# Tuning an antibody against a bacterial Roadblock/LAMTOR2 protein

The target was a bacterial Roadblock/LAMTOR2 domain-containing protein. Its binding site spanned a helical face and neighboring strands and loops, where hydrophobic side chains sat among several acidic ones.

Target sequence: MMVERLRELQASSPDIEASAIVSVDGLTIASALPQGVEEDRVSAMSAAMLSLGERIANELGRGSLDQVYIKGEKGYVVLMSVGEEAVLTALAREQAKLGLLFLDMRRAAEDLTKMI

Starting antibody Fv: VH: EVKLLESGGGLVKPGGSLKLSCTASGIILKFFETSWVRQIPEKRLEWVASIRNNNKLFYPDSVAGRFTISRDNVRNILYLQMSSLRSEDTALYYCARGFRLTYWGQGTLVTVSS VL: DIVMTQAAFSNPVTLGTSASISCRSTKSIDRSDLPSPLYWYLQKPGQSPQLLIYQITVRFSGVPNRFSSSGSGTDFTLRISRVEAEDVGVYYCAQTLNNHYTFGGGTKLEIK

Modelled complex:
């Protein structure tokens, strides 16, 4: 059910190359990753980014963390919370339109929250 | 809504055994770390076992070798098998879910007495 | 394991004023690359513990911003501004460096 929702996200948002749901302690819950992408490393890095983002947002008076994104030369990594204890991570191509990417991911995160 | 309900507590003699259960609803236990934490009335909390979603198990030295945590993923139940029980194991036993111990049950009382 | 130490009672406070609760660990729980795994829990009378704060400073969902926490290394402080009657209970600090949890002995909040 969760893997199917991840595949649906990637099918409806073609610029999304990969996605995963990760527990906040860095372990994979579900993933749809291409060959050559190491699941455990994506999961550990996702948890680390979320953890630091939550602290930064709180300590700098920005409120509760909403999302984290990293823009690299070859695309984006985007994180959104899934409930209180998980995070949705997506890898997206550099041509992705950020507004659509965030909207599609937010809808997926809302659906996934109901499955965990 | 998330609910955790412990059961299986009771009176047992020193050296005896007891198996606790924690039934979960509103969440699926296998996706998150789940733990047992005990509390001697009006005293400190003590963590006694965890099982991670990758099935790794963790115990403090105080119970290692005597307690075993396990999970039935089909029935969505967390267990604590306790053996070689001692009077210092007398406590209210909570199950808790999440790495941050986010959700707690109401506890089940274990009394170890002659 | 790392021992967490708290005083059994806070300094008594008047409703609407501030309270501070200290927690000390026997070893540093600092991490080089990630926020430290320090937690605060409240156990209200007759209830199970509830999570207030994680990663030293981050409030759990629904926790009022009058709760704050700071510290590093071995010394940590929970501060409650504008104490309300519903804040009565026992406050526990806890850590989980290296996958073992240890809790402080708890500090009972006293109101004058």
């Amino acid at each position: 059910m969760m893997v199917e929702r991840l595949r649906e996200l990637q099918a409806s948002s073609p610029d999304i190359e990969a996605s995963a749901i990760v527990s906040v302690d860095g372990l994979t819950i579900a993933s749809a990753l291409p060959q050559g992408v190491e699941e455990d490393r994506v999961s550990a890095m996702s948890a680390a980014m979320l953890s630091l983002g939550e602290r930064i947002a709180n300590e700098l008076g920005r409120g509760s963390l909403d999302q984290v994104y990293i823009k690299g030369e070859k695309g984006y990594v985007v994180l959104m919370s899934v409930g209180e204890e998980a995070v949705l991570t997506a890898l997206a191509r550099e041509q992705a339109k950020l507004g659509l990417l965030f909207l599609d991911m937010r809808r997926a995160a809302e659906d996934l929250t109901k499955m965990i | 809504e998330v609910k955790l309900l412990e059961s299986g507590g009771g009176l047992v003699k020193p050296g005896g055994s007891l198996k606790l259960s924690c039934t979960a609803s509103g969440i699926i236990l296998k996706f998150f770390e789940t733990s047992w934490v005990r509390q001697i009335p009006e005293k400190r909390l003590e963590w006694v076992a965890s099982i991670r979603n990758n099935n790794k198990l963790f115990y403090p030295d105080s119970v290692a070798g005597r307690f075993t945590i396990s999970r039935d993923n089909v029935r969505n139940i967390l267990y604590l098998q306790m053996s070689s029980l001692r009077s210092e194991d007398t406590a209210l036993y909570y199950c808790a879910r999440g790495f941050r111990l986010t959700y707690w049950g109401q506890g089940t009382l274990v009394t170890v007495s002659s | 394991d790392i021992v967490m130490t708290q005083a059994a009672f806070s300094n008594p406070v008047t409703l609407g004023t501030s309270a501070s609760i200290s927690c000390r660990s026997t070893k540093s729980i600092d991490r080089s690359d990630l926020p430290s795994p320090l937690y605060w829990y409240l156990q209200k009378p007759g209830q199970s513990p509830q999570l207030l704060i994680y990663q030293i400073t981050v409030r759990f969902s629904g926790v009022p911003n009058r709760f704050s926490s700071s510290g590093s290394g071995t010394d940590f402080t929970l501060r409650i501004s504008r104490v309300e009657a519903e804040d009565v209970g026992v406050y526990y600090c806890a850590q989980t460096l290296n996958n073992h949890y240890t809790f402080g002995g708890g500090t009972k909040l006293e109101i004058k």

Heavy and light chain residues carry the prefixes H: and L:, target residues have none, and numbering is sequential along each chain. Nothing was measured in a lab: both structures and binding effects were computational predictions. Each mutant was compared with the parent sequence, meaning the best design up to that point.

## 1. H:R100K

Predicted binding strength for H:R100K was lower than for the parent sequence. In CDR-H3, arginine had rested against V24, formed a salt bridge with E54 and hydrogen-bonded to the E84 backbone. Lysine kept only the backbone bond, suggesting that the position needed arginine's reach and broad guanidinium group as well as its charge. Arginine stayed.

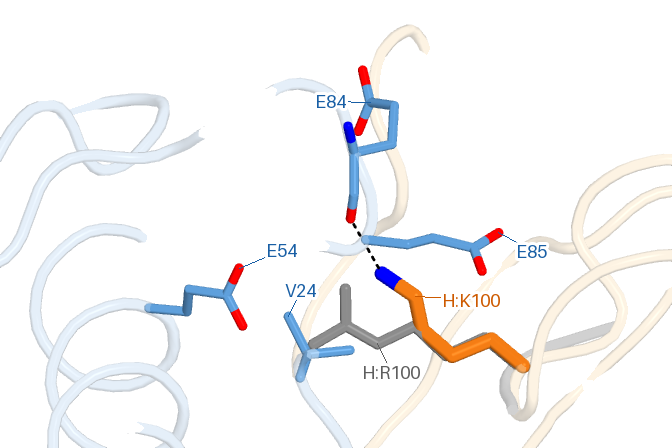
H:R100K is shown near V24, E54, E84 and E85, with the old side chain gray, the new one orange and target residues blue. Each close-up shows one of several predicted models, with close polar atoms joined by dashes; the text goes by what most predictions agree on, which may be fewer bonds.

## 2. H:F32T

H:F32T was predicted to be a major setback and was discarded. The CDR-H1 phenylalanine had lain against I29, E85, A86 and I116, whereas the mutant could not be placed reliably on the target. Threonine was probably too small and polar to fill that space.

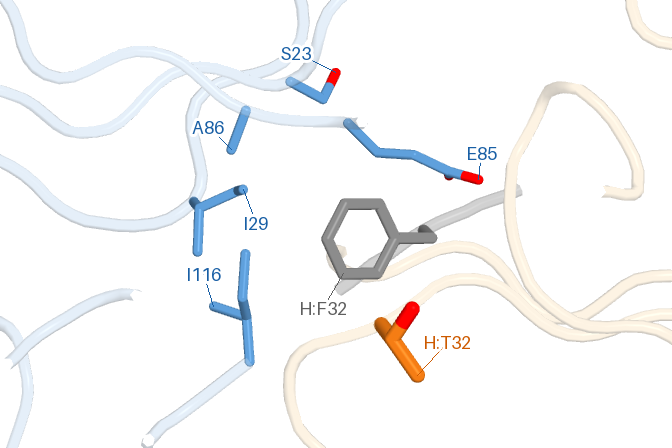
H:F32T is shown with S23, I29, E85, A86 and I116.

## 3. L:V58Y

Against the parent sequence, L:V58Y was predicted to make the antibody a far poorer binder. The CDR-L2 valine had nestled against E54, R55 and N58 on a target helix. Tyrosine yielded no trustworthy bound structure, perhaps because its ring was too bulky to fit there. Valine was retained.

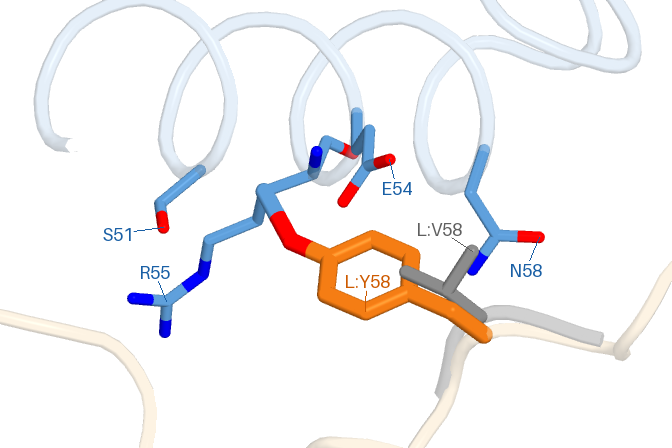
L:V58Y is shown beside S51, E54, R55 and N58.

## 4. H:F32L

The computed verdict on H:F32L was improved binding, and this mutant became the parent sequence. Leucine kept the contact with E85 and picked up S23, while giving up I29, A86 and I116. Elsewhere, H:I27 met I116, and H:F99 gained contact with V24 and a hydrogen bond from its backbone to E85. The salt bridge between H:R97 and E85 was lost.

Taken with the threonine result, this suggested that the position needed a sizable hydrophobic side chain, though not an aromatic one. Leucine may have let the neighboring loops settle closer.

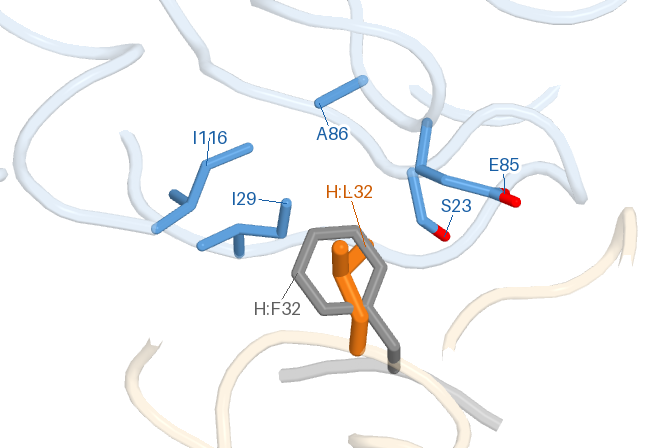
H:F32L is shown with S23, I29, E85, A86 and I116.

## 5. H:F31W

With H:F31W, the modelled association with the target seemed to hold. Tryptophan covered M2, I29 and I116 just as the CDR-H1 phenylalanine had, and a hydrogen bond appeared between the backbones of H:I28 and I116. The larger ring offered no clear advantage and was not adopted.

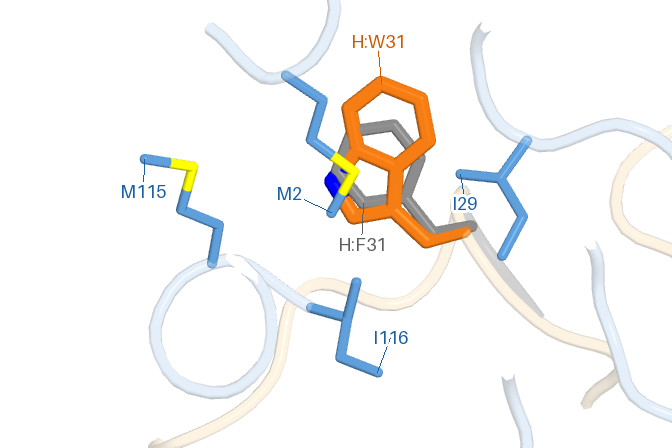
H:F31W is shown among M2, I29, M115 and I116.

## 6. L:S61A

With L:S61A, predicted binding came out about equal to that of the parent sequence. This CDR-L2 serine had hydrogen-bonded to E84 in the starting design but only grazed it by now, as did alanine. The hydroxyl seemed dispensable, although without a gain the serine stayed.

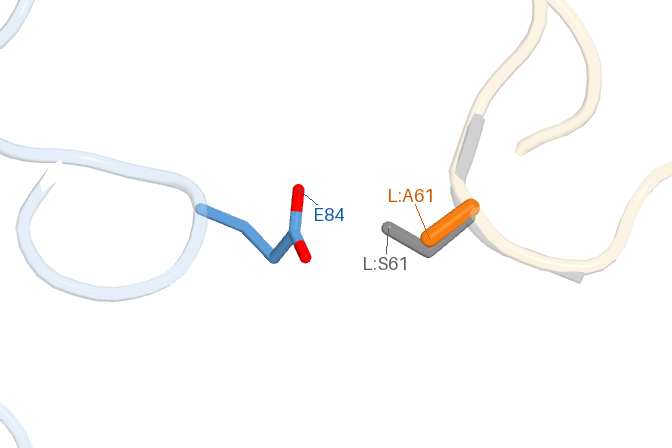
L:S61A is shown next to E84.

## 7. L:S61Y

Computed binding strength for L:S61Y seemed level with the parent sequence. Serine's faint touch on E84 gave way to a tyrosine with no consistent target contact, while the backbone bond between H:I28 and I116 appeared again. The added bulk apparently found nothing to grip and was not kept.

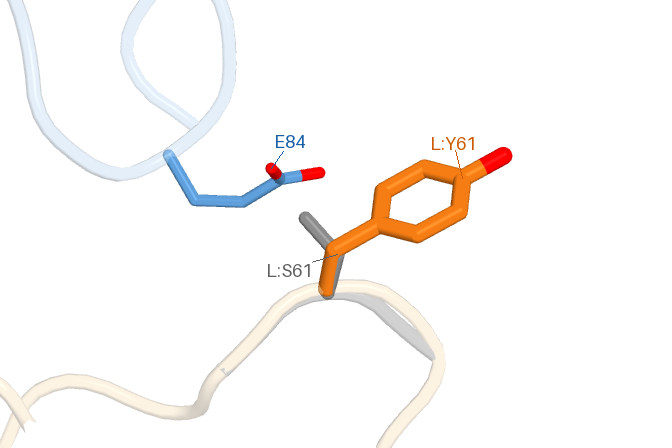
L:S61Y is shown with E84.

## 8. H:N54S

H:N54S was a predicted setback, so asparagine remained. In CDR-H2 it had leaned on L27, which the shorter serine scarcely reached. In the light chain, L:P35 lost contact with R55, and L:Q55 traded its hydrogen bond to the S51 backbone for one to E54. Poorer coverage of L27 was a plausible cause, though the distant shifts may have contributed.

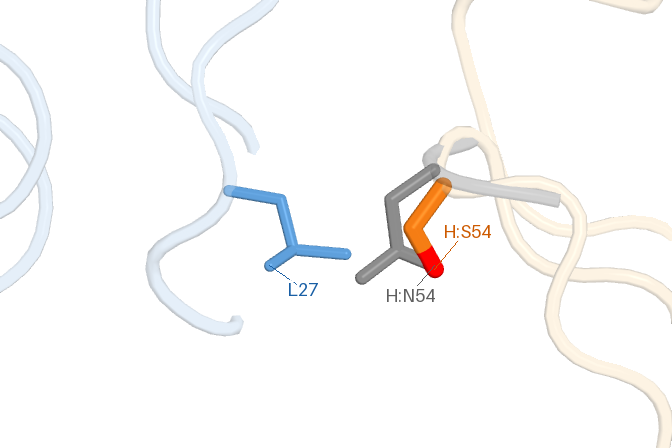
H:N54S is shown beside L27.

## 9. H:Y103H

H:Y103H was predicted to leave binding essentially unchanged and was not carried forward. The CDR-H3 tyrosine had only brushed E84, and histidine made no lasting contact, as might be expected at the rim of an interface. H:T102 lost its packing against E84, while H:I28 gained the backbone bond to I116.

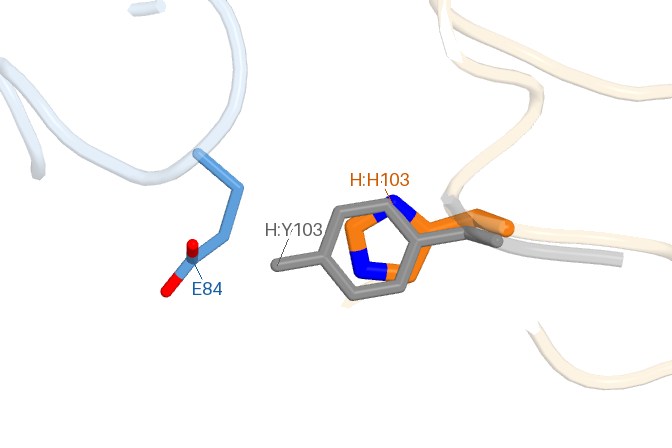
H:Y103H is shown near E84.

## 10. H:E33R

For H:E33R, the predicted verdict was stronger binding. The CDR-H1 glutamate had held a negative charge close to the likewise negative D25, and arginine turned that likely repulsion into a salt bridge. H:R52 also regained a hydrogen bond to the D25 backbone, and H:I28 bonded to the I116 backbone.

Since that last bond had also appeared in neutral mutants, the charge reversal was the more convincing explanation. H:E33R joined H:F32L in the parent sequence.

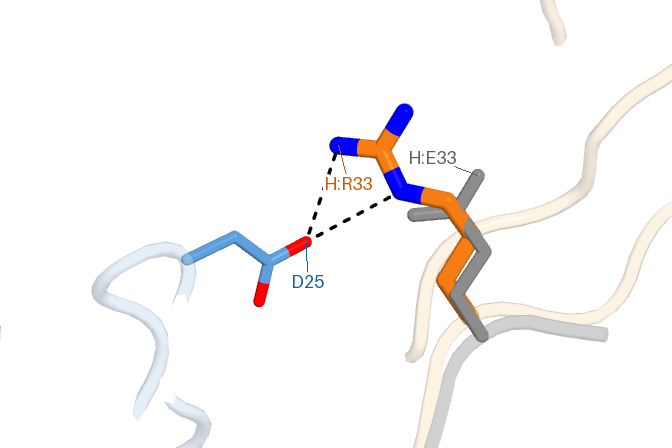
H:E33R is shown with D25.

## 11. L:T57V

With L:T57V, the computed association appeared to hold steady. Swapping a hydroxyl for a methyl in CDR-L2 removed the side-chain hydrogen bond to N58, preserved the backbone one and added packing against R55 and E59. L:Q55 switched its hydrogen bond from the S51 backbone to E54. Gains and losses may have cancelled, and threonine stayed.

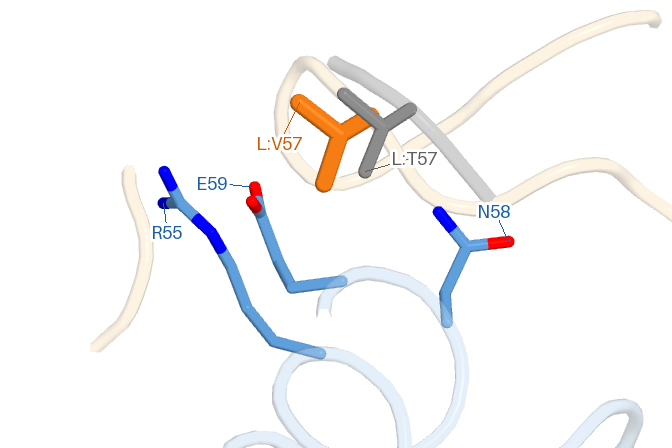
L:T57V is shown alongside R55, N58 and E59.

## 12. H:F31Y

With H:F31Y, modelled binding came out about the same as for the parent sequence, which was retained. Tyrosine preserved the contacts with M2, I29 and I116, and its hydroxyl brought no evident benefit. Elsewhere, H:L32 reached I116 and L:V58 reached R55, while L:T57 lost a hydrogen bond to N58.

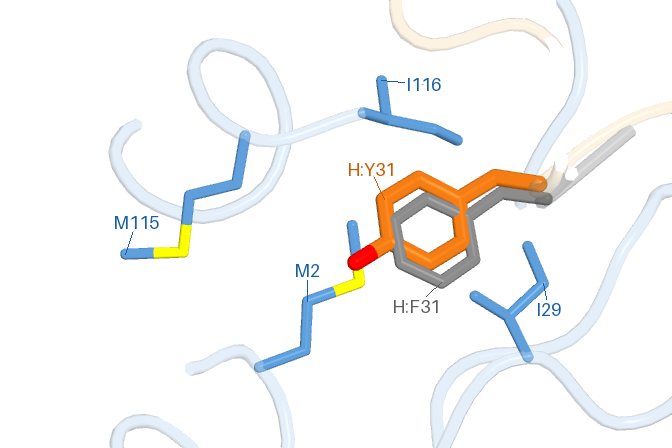
H:F31Y is shown among M2, I29, M115 and I116.

## 13. L:S61N

Expected binding strength for L:S61N was level with the parent sequence, so the replacement was set aside. Where serine had skimmed E84, asparagine found no stable partner. Like alanine and tyrosine before it, it pointed to a position that contributed little.

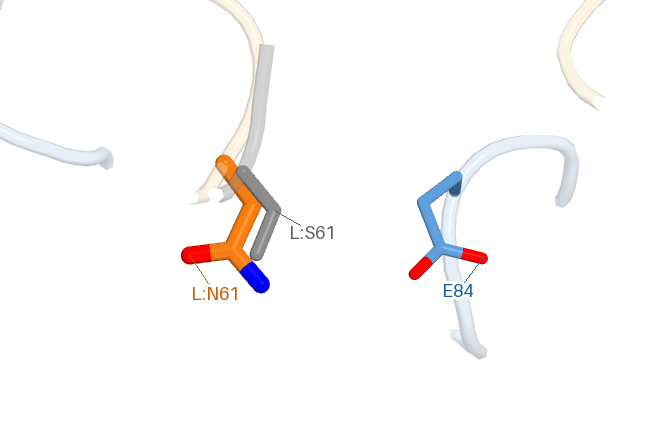
L:S61N is shown near E84.

## 14. H:F31V

H:F31V was predicted to be a wash and was not adopted. Valine held on to I29 and I116 but no longer reached M2, and L:T57 lost a hydrogen bond to N58. Every side chain tried here touched I29 and I116, so modest hydrophobic cover of them may have been enough.

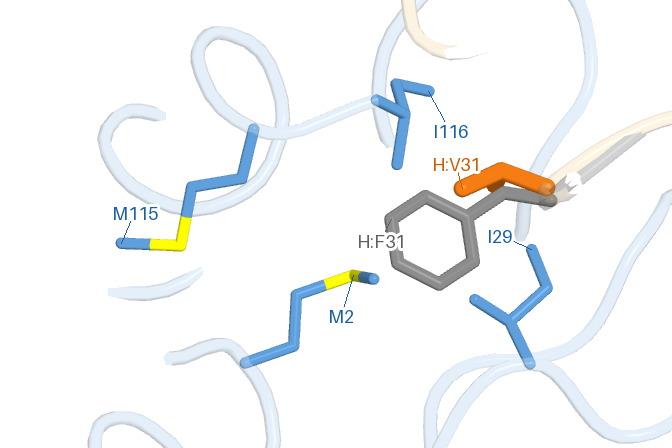
H:F31V is shown with M2, I29, M115 and I116.

## 15. H:R52T

Against the parent sequence, H:R52T was predicted to leave the antibody about as good a binder. Threonine kept this CDR-H2 position against L27 but lost arginine's salt bridge with D25 and its hydrogen bond to the D25 backbone. L:V58 gained contact with R55, and L:T57 lost a hydrogen bond to N58.

The contacts did not readily explain so small an effect, although H:R33 may have been partner enough for D25. H:R52 stayed.

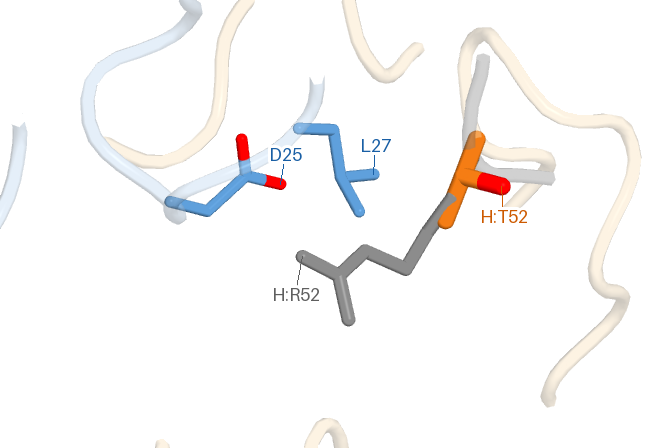
H:R52T is shown beside D25 and L27.

## 16. H:G98D

The computed verdict on H:G98D was much weaker binding, and it was rejected. The CDR-H3 glycine had sat just within reach of E85, and with aspartate no dependable binding arrangement emerged. Repulsion from E85, crowding or the loss of glycine's backbone freedom could each have been responsible.

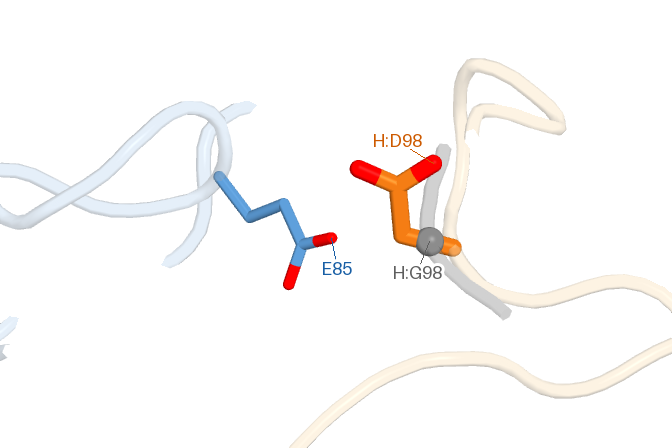
H:G98D is shown next to E85.

## The resulting design

The best design carried H:F32L/H:E33R. It had a confidently modelled interface and was predicted to bind far better than the starting antibody.

Final sequence: VH: EVKLLESGGGLVKPGGSLKLSCTASGIILKFLRTSWVRQIPEKRLEWVASIRNNNKLFYPDSVAGRFTISRDNVRNILYLQMSSLRSEDTALYYCARGFRLTYWGQGTLVTVSS VL: DIVMTQAAFSNPVTLGTSASISCRSTKSIDRSDLPSPLYWYLQKPGQSPQLLIYQITVRFSGVPNRFSSSGSGTDFTLRISRVEAEDVGVYYCAQTLNNHYTFGGGTKLEIK

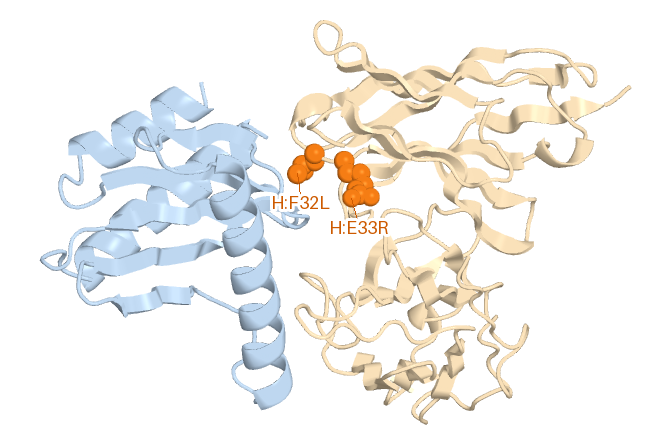
The final complex is shown with the target pale blue, the antibody pale orange and the H:F32L/H:E33R side chains as orange spheres.

## What this target wants from a binder

The predictions favored arginines facing the target's acidic residues: H:R33 against D25, and H:R100 against E54, where lysine fell short. They also favored well-fitted packing, with leucine at H:32 against S23 and E85, a compact valine at L:58 against the helix, and asparagine over serine at H:54 beside L27.

There was more freedom at H:31, where valine and aromatic side chains all covered I29 and I116. H:52, H:103, L:57 and L:61 also tolerated the replacements tried, without predicted gain. The things to avoid were acidic side chains near D25 or E85, particularly in place of H:G98, a small polar residue at H:32, and a bulky ring at L:58.